Designing a nanobody against an ArsR family transcriptional regulator from Halococcus

Target sequence: MTAFSESVEQQRFDRLMSLSPSAKLVFVVLQNDHPLTTQEIHEETLLPPRTARYALNKLTDADIINKRVNPHEPRSQLYTPQPVAER

Starting nanobody: QVQLVESGGGSVQAGGSLRLSCAASGTNFRLLFMGWFRQAPGKEREGVAALLWEDGSTYYADSVKGRFTVSLDNAKNTVYLQMNSLKPEDTALYYCAAIVLEYYGGGYRPLGYYWGQGTQVTVSA

This is the structural model for those sequences.
Amino acid sequence: MTAFSESVEQQRFDRLMSLSPSAKLVFVVLQNDHPLTTQEIHEETLLPPRTARYALNKLTDADIINKRVNPHEPRSQLYTPQPVAER
Amino acid sequence: QVQLVESGGGSVQAGGSLRLSCAASGTNFRLLFMGWFRQAPGKEREGVAALLWEDGSTYYADSVKGRFTVSLDNAKNTVYLQMNSLKPEDTALYYCAAIVLEYYGGGYRPLGYYWGQGTQVTVSA
């Protein structure tokens, strides 16, 4: 029996493609400009903050982006993208 | 490679209307998002209107809600921005932006982000 595996980056890309259009939009924005807070993502995407937070949660749960405490404002989160497959 | 071309800008009196268009051209791509951004002299670029291609959802800056409408023509890979009740504050260089999934050779690139060169809108009092 022959087993085939995909790279972590290809698996991440596949998970990303299964998410909502708003999540895909937020991810591409983060690829081009990171780290960002939720408010900055709202400003760059026009997504309502509730929609942006939902998209960020889905991306985080799918292990496509990372979040961390903002050292300059500990009550907010900073988001950065993880690599996805590029051919 | 994908190219975006805006058109429809111009000068109009306050209260007037303009319709911008942005056409995406190229080979082996699928649109995921198209949106309009604007930049007035000495100011930062701001989002105006956005359309998520896959489900047709639209979003607008508060300053243009009720006055601007974004729509699409899927067959032409074109988005339109109908701007009504224009105000002098709407004067800016308007840019189209798109996010696409591109195909090339024996594979594809996951996502691409593209900008047009902009079209000027001037609204006189």
């Amino acid at each position: 029996m022959t087993a085939f595996s995909e790279s972590v980056e290809q698996q991440r890309f596949d998970r990303l493609m299964s998410l909502s259009p708003s999540a895909k939009l937020v991810f591409v924005v983060l690829q081009n400009d990171h780290p960002l807070t939720t408010q900055e993502i709202h400003e760059e995407t026009l997504l309502p903050p509730r929609t942006a937070r939902y998209a960020l949660n889905k991306l985080t749960d799918a292990d496509i982006i990372n979040k961390r405490v903002n050292p300059h404002e500990p009550r907010s989160q900073l988001y950065t993208p993880q690599p996805v497959a590029e051919r | 490679q994908v190219q975006l071309v805006e058109s429809g800008g111009g000068s109009v009196q306050a209260g007037g209307s303009l319709r911008l268009s942005c056409a995406a051209s190229g080979t082996n791509f699928r649109l995921l998002f198209m949106g309009w951004f604007r930049q007035a002299p000495g100011k930062e670029r701001e989002g105006v209107a956005a359309l998520l291609w896959e489900d047709g959802s639209t979003y607008y800056a508060d300053s243009v809600k009720g006055r601007f409408t974004v729509s699409l023509d899927n067959a032409k890979n074109t988005v339109y921005l109908q701007m009504n009740s224009l105000k002098p504050e709407d004067t800016a260089l308007y840019y189209c932006a798109a996010i696409v999934l591109e195909y090339y050779g024996g594979g594809y690139r996951p996502l691409g982000y593209y900008w047009g060169q902009g079209t000027q809108v001037t609204v006189s009092a």

The site lay mainly on target helices bearing the nonpolar residues Phe13, Met17, Pro21, Leu25 and Val28, with charged Lys24 among them. Two target loops, Leu46 to Pro48 and Ala85 to Arg87, also met the nanobody, which is numbered sequentially here and not by an antibody scheme. All structures, gains, losses and neutral effects were computed, not measured. Each design was compared with the best so far, called the parent, and every change was made in the nanobody.

The first change, Leu52Asp, replaced a CDR2 leucine that lay against target Pro21, Ser22 and Leu25. It was predicted to be a large setback. No reliable binding arrangement emerged, probably because a carboxylate is costly to bury on a largely nonpolar patch.

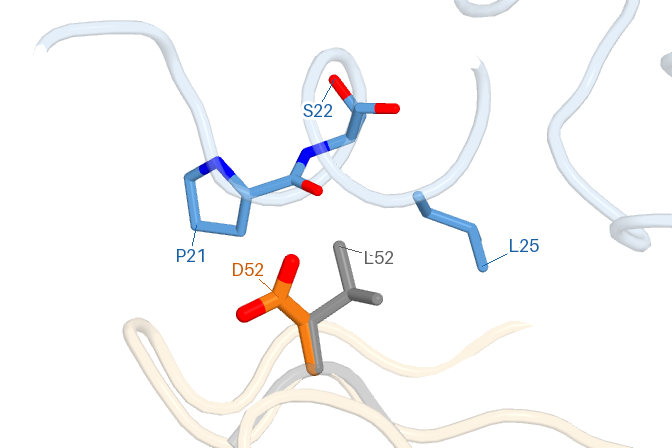
Leu52Asp laid onto the parent's pose by target Pro21, Ser22 and Leu25, with the old side chain gray, the new one orange and target residues blue. Only one of the repeated predictions is pictured each time, with dashes for its possible hydrogen bonds; the text counts only contacts that most of the models share.

Tyr113Arg altered a CDR3 residue touching target Val28 and Asn32. In summary, the prediction was a neutral change, and the parent stayed. The arginine formed a salt bridge with target Glu44, which may have offset the loss of the ring's contacts.

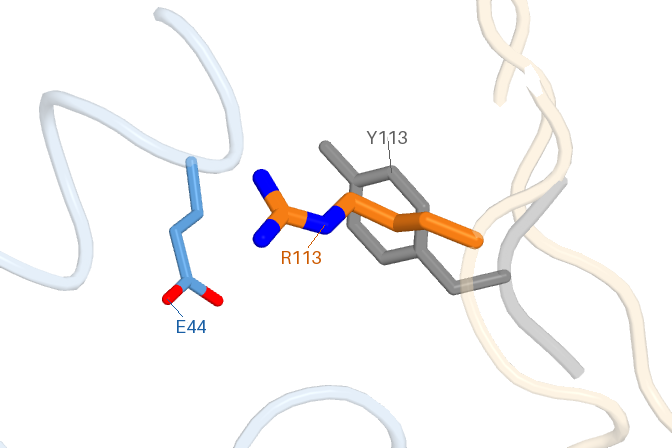
Tyr113Arg by target Glu44, with the parent laid onto the new pose.

The next design combined Ala50Lys, Tyr108Thr and Leu111Val. Ala50 had grazed target Thr45 and Leu46, Tyr108 had touched Phe13, and Leu111 had met Met17 and Val28. With these changes, the modelled complex formed about as readily, and none was kept. The nanobody shifted: Lys50 hydrogen-bonded to the backbone of target Leu46, Val111 met Val28 and Asn32, and Thr108 found no lasting partner. Gains and losses apparently balanced.

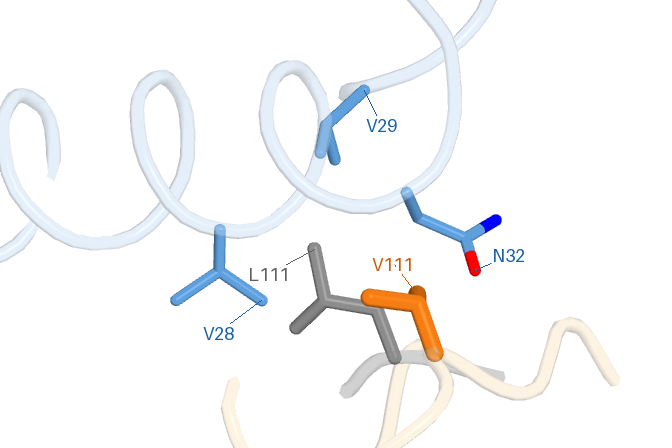
Leu111Val by target Val28, Val29 and Asn32, with the parent laid onto the new pose.

Pro110Tyr replaced a CDR3 proline resting on target Ala85 and Glu86. It was predicted to be an improvement and entered the parent. The tyrosine lay along target Glu86 and Arg87, while nanobody Arg109 gained a salt bridge to Asp14 and Leu111 reached Phe13. Removing proline's backbone constraint may have let the loop settle closer.

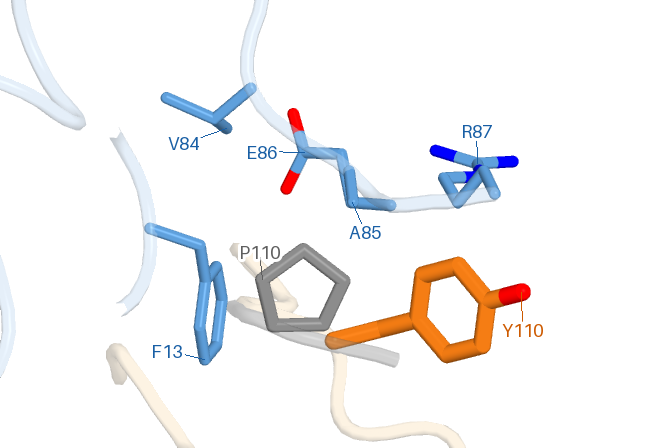
Pro110Tyr by target Phe13 and Val84 to Arg87.

Arg109Thr then changed the arginine that touched target Phe13 and paired with Asp14. The computed verdict was a setback, and it was dropped. Threonine still met Phe13, but a short, neutral side chain cannot form the salt bridge, which plausibly mattered in this parent.

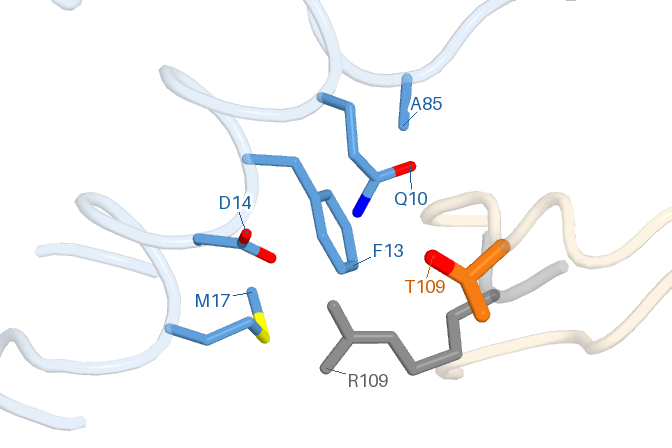
Arg109Thr by target Gln10, Phe13, Asp14, Met17 and Ala85.

Leu52Asn, Tyr59Trp and Tyr113Glu came together. The old residues had covered target Pro21, Ser22 and Leu25, the Leu46 to Pro48 loop, and Val28 and Asn32, respectively. Upon these changes, the modelled complex formed far less readily. The nanobody bound in another orientation, with Trp59 hydrogen-bonded to target Asp14, Glu113 to Ser22, and Asn52 without a stable contact. The new hydrogen bonds seemingly could not replace the original packing, though no single change could be blamed.

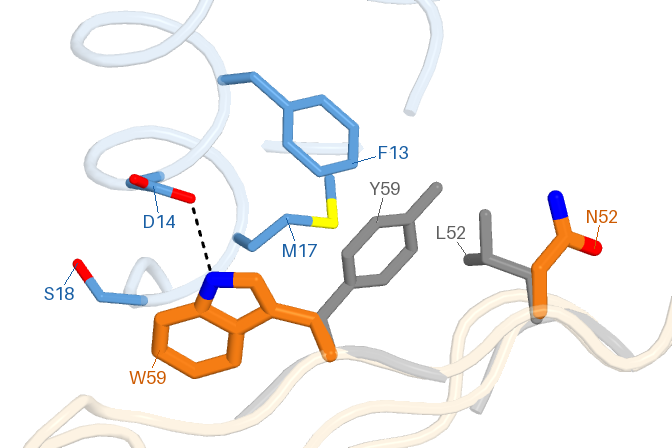
Tyr59Trp and Leu52Asn with target Phe13, Asp14, Met17 and Ser18, the parent laid onto the new pose.

Another design joined Leu32Phe, Leu52Gln and Leu111Arg. Leu32 had only brushed target Lys24, Leu52 held its patch around Pro21, and Leu111 touched Phe13, Met17 and Val28. The set was predicted to be a large setback. No dependable complex was found. Putting polar side chains at two nonpolar contacts was a likely cause, although the changes were not separated.

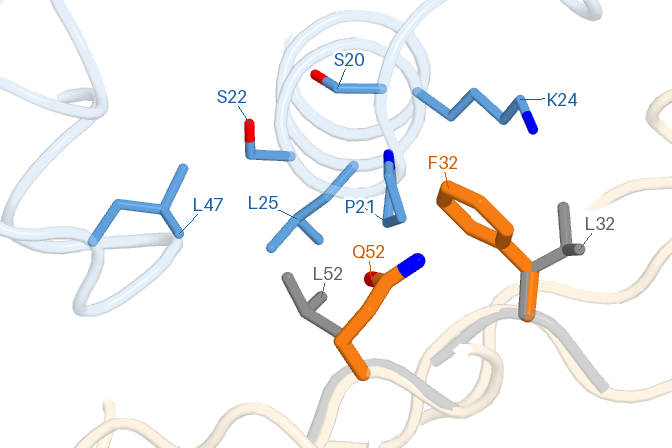
Leu52Gln and Leu32Phe laid onto the parent's pose by target Ser20, Pro21, Ser22, Lys24, Leu25 and Leu47.

Ile99Leu moved the branch point of a CDR3 side chain seated on target Leu25 and Val28. The prediction came out as an improvement, giving a new parent. Leucine kept both contacts and added Lys24, while nanobody Arg109, Leu111 and Tyr113 gained Met17, Lys24 and Leu25, respectively. Its shape probably suited the helix better, even though nanobody Glu54 lost its salt bridge to Lys24, Leu52 left Leu25, and Leu101 left Phe13.

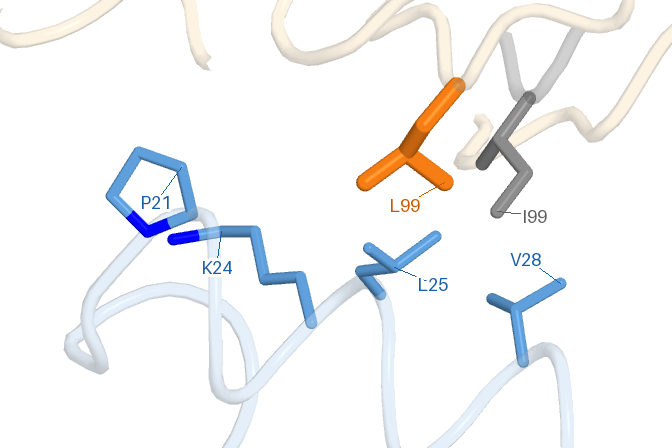
Ile99Leu by target Pro21, Lys24, Leu25 and Val28.

Leu101Met lengthened a residue that now only skimmed target Met17. Upon this change, the complex was predicted to form less readily, and the parent stayed. Methionine made fuller contact with Met17, but the salt bridge from nanobody Arg109 to target Asp14 vanished, perhaps outweighing that gain.

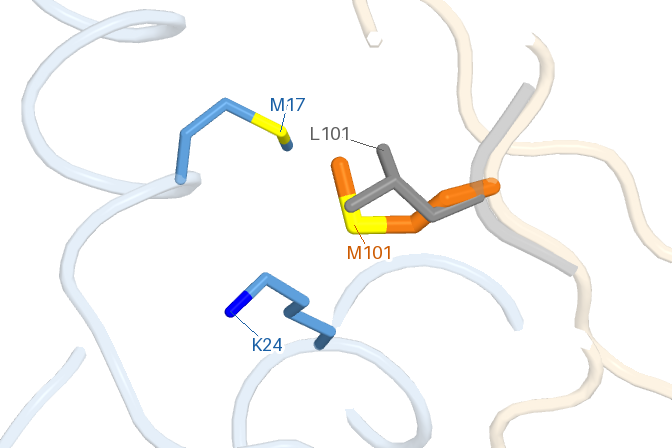
Leu101Met by target Met17 and Lys24.

Tyr108Thr removed a ring that by now rested on target Arg87. It was computed to be a wash and was not adopted. Threonine touched Arg87 too, suggesting that the ring added little.

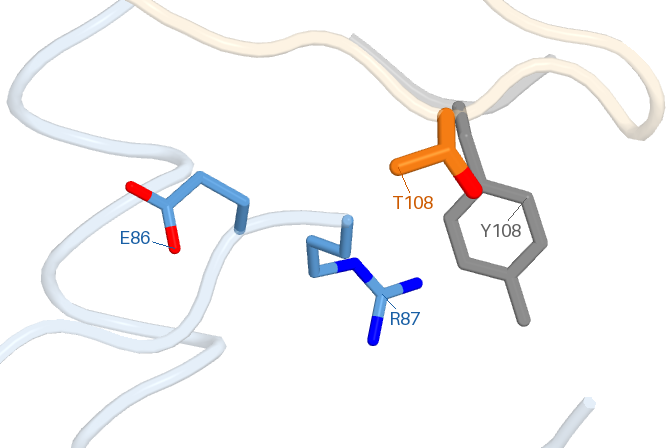
Tyr108Thr by target Glu86 and Arg87.

Leu52Met, Leu101Glu and Arg109Thr were tried together. Leu52 had only light contact with target Pro21 and Ser22, as did Leu101 with Met17. Arg109 touched Phe13 and Met17, paired with Asp14 and shared a backbone hydrogen bond with Arg87. The predicted result was an improvement, and all three were carried forward. Met52 settled on target Pro21, displacing the contact made by nanobody Glu54. Glu101 lay against Met17 and formed a salt bridge with Lys24, although nanobody Arg30 now sat near that like-charged lysine. Thr109 retained only Met17. The new contacts may have compensated for the arginine, whose replacement alone had been unfavorable in an earlier parent, but credit could not be divided.

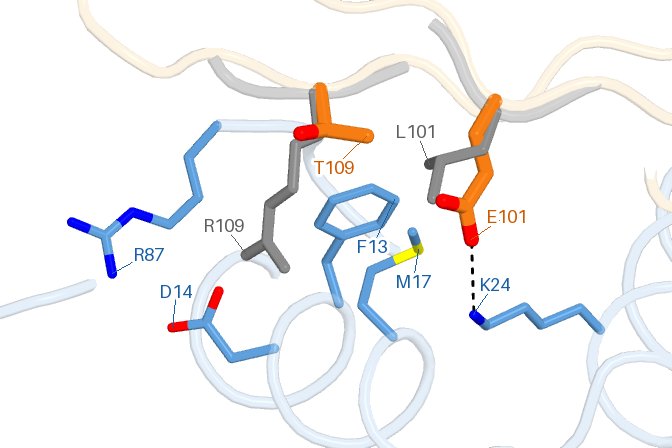
Arg109Thr and Leu101Glu by target Phe13, Asp14, Met17, Lys24 and Arg87.

Phe33Tyr, Glu101Leu and Gly107Ser followed. Phe33 of CDR1 had lain on target Leu25, Glu101 had engaged Met17 and Lys24, and Gly107 had no regular partner. With these changes, the modelled complex formed about as readily, so the parent stayed. Tyr33 kept Leu25 and added a hydrogen bond to the backbone of target Thr45, while Ser107 remained free. Leu101 only grazed Met17 and gave up the salt bridge, but nanobody Arg30 no longer crowded Lys24. These effects may have cancelled.

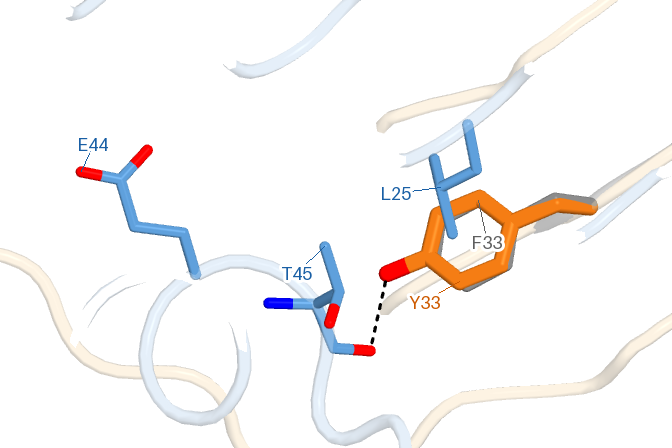
Phe33Tyr by target Leu25, Glu44 and Thr45.

Tyr108Trp enlarged the ring beside target Arg87. It was predicted to be a wash and was set aside. Tryptophan only brushed target Met17, and nanobody Tyr104 took over Arg87, so the extra bulk apparently found little use.

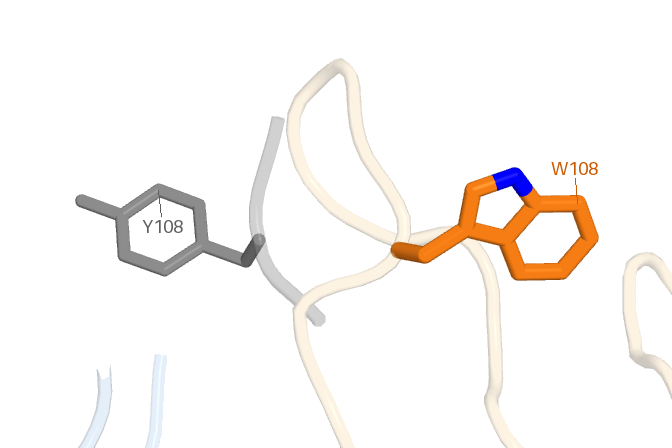
Tyr108Trp with the parent laid onto the new pose and no target residue near enough to draw.

Tyr110Gln replaced the ring lying on target Glu86. In summary, the computed effect was neutral, and tyrosine stayed. Glutamine kept the contact, suggesting that the earlier gain here owed more to removing proline, or to a longer reach, than to aromaticity.

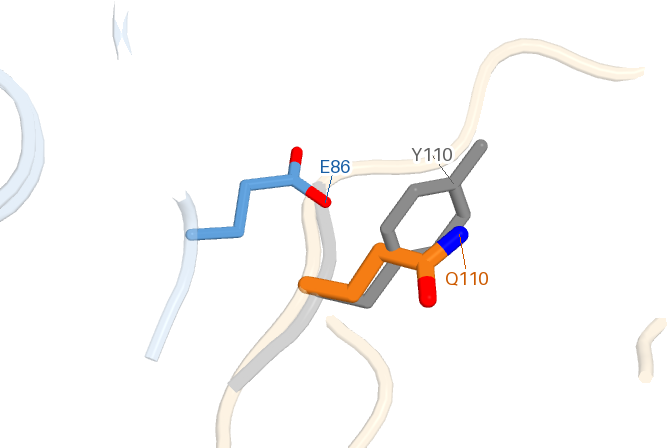
Tyr110Gln by target Glu86.

Leu99Tyr put a ring where leucine met target Lys24, Leu25 and Val28. Upon this change, the modelled complex formed far less readily, and leucine was retained. Tyrosine touched Leu25, Val28 and Val29, but both it and nanobody Leu111 lost contact with Lys24. The ring was probably too bulky for a snug fit against the helix.

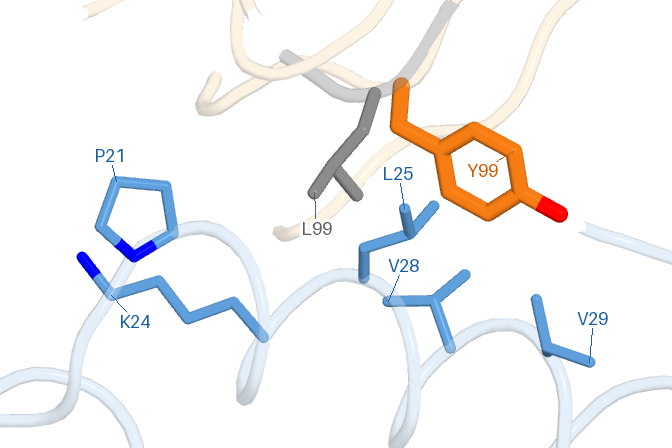
Leu99Tyr by target Pro21, Lys24, Leu25, Val28 and Val29.

Tyr108Thr was tried again in the current parent, where the tyrosine still touched target Arg87. It was predicted to be a wash and was not kept. This time threonine had no persistent contact, again implying that the position contributed little.

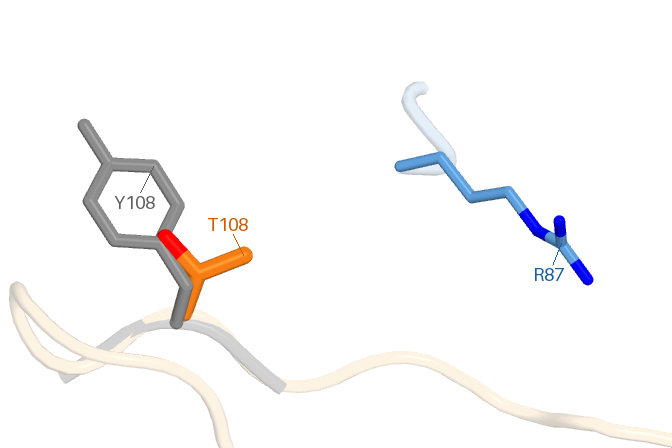
Tyr108Thr by target Arg87.

The best design therefore carried Leu52Met, Ile99Leu, Leu101Glu, Arg109Thr and Pro110Tyr. It was predicted to bind far better than the starting nanobody, with a confidently modelled interface.

Final nanobody: QVQLVESGGGSVQAGGSLRLSCAASGTNFRLLFMGWFRQAPGKEREGVAALMWEDGSTYYADSVKGRFTVSLDNAKNTVYLQMNSLKPEDTALYYCAALVEEYYGGGYTYLGYYWGQGTQVTVSA

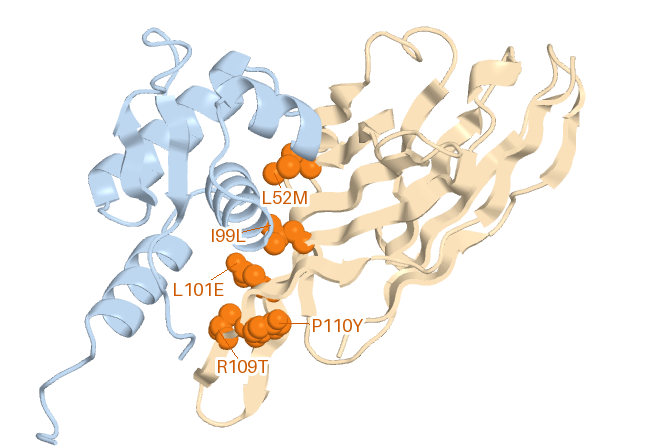
The final complex, with the target pale blue, the nanobody pale orange and the side chains that differ from the start as orange spheres.

For this target, the predictions favored a closely fitted nonpolar core. Nanobody position 99 did best with leucine against target Lys24, Leu25 and Val28. Beside it, nanobody Leu111 covered Leu16, Met17, Lys24 and Val28, Phe33 covered Leu25, and Tyr59 lay along Leu46 to Pro48. Position 52 suited leucine or methionine over target Pro21.

Around that core, the predictions favored tyrosine or glutamine at nanobody position 110, by target Glu86, with tyrosine outperforming proline. A salt bridge from nanobody Arg109 to target Asp14, or from Glu101 to Lys24, accompanied the better designs, though neither appeared indispensable. Position 108 tolerated small and large side chains, and position 113 accepted arginine. The things to avoid were a bulky ring at 99, shortening Arg109 without compensation, and charged or amide side chains at 52, which appeared only in designs predicted to be far worse.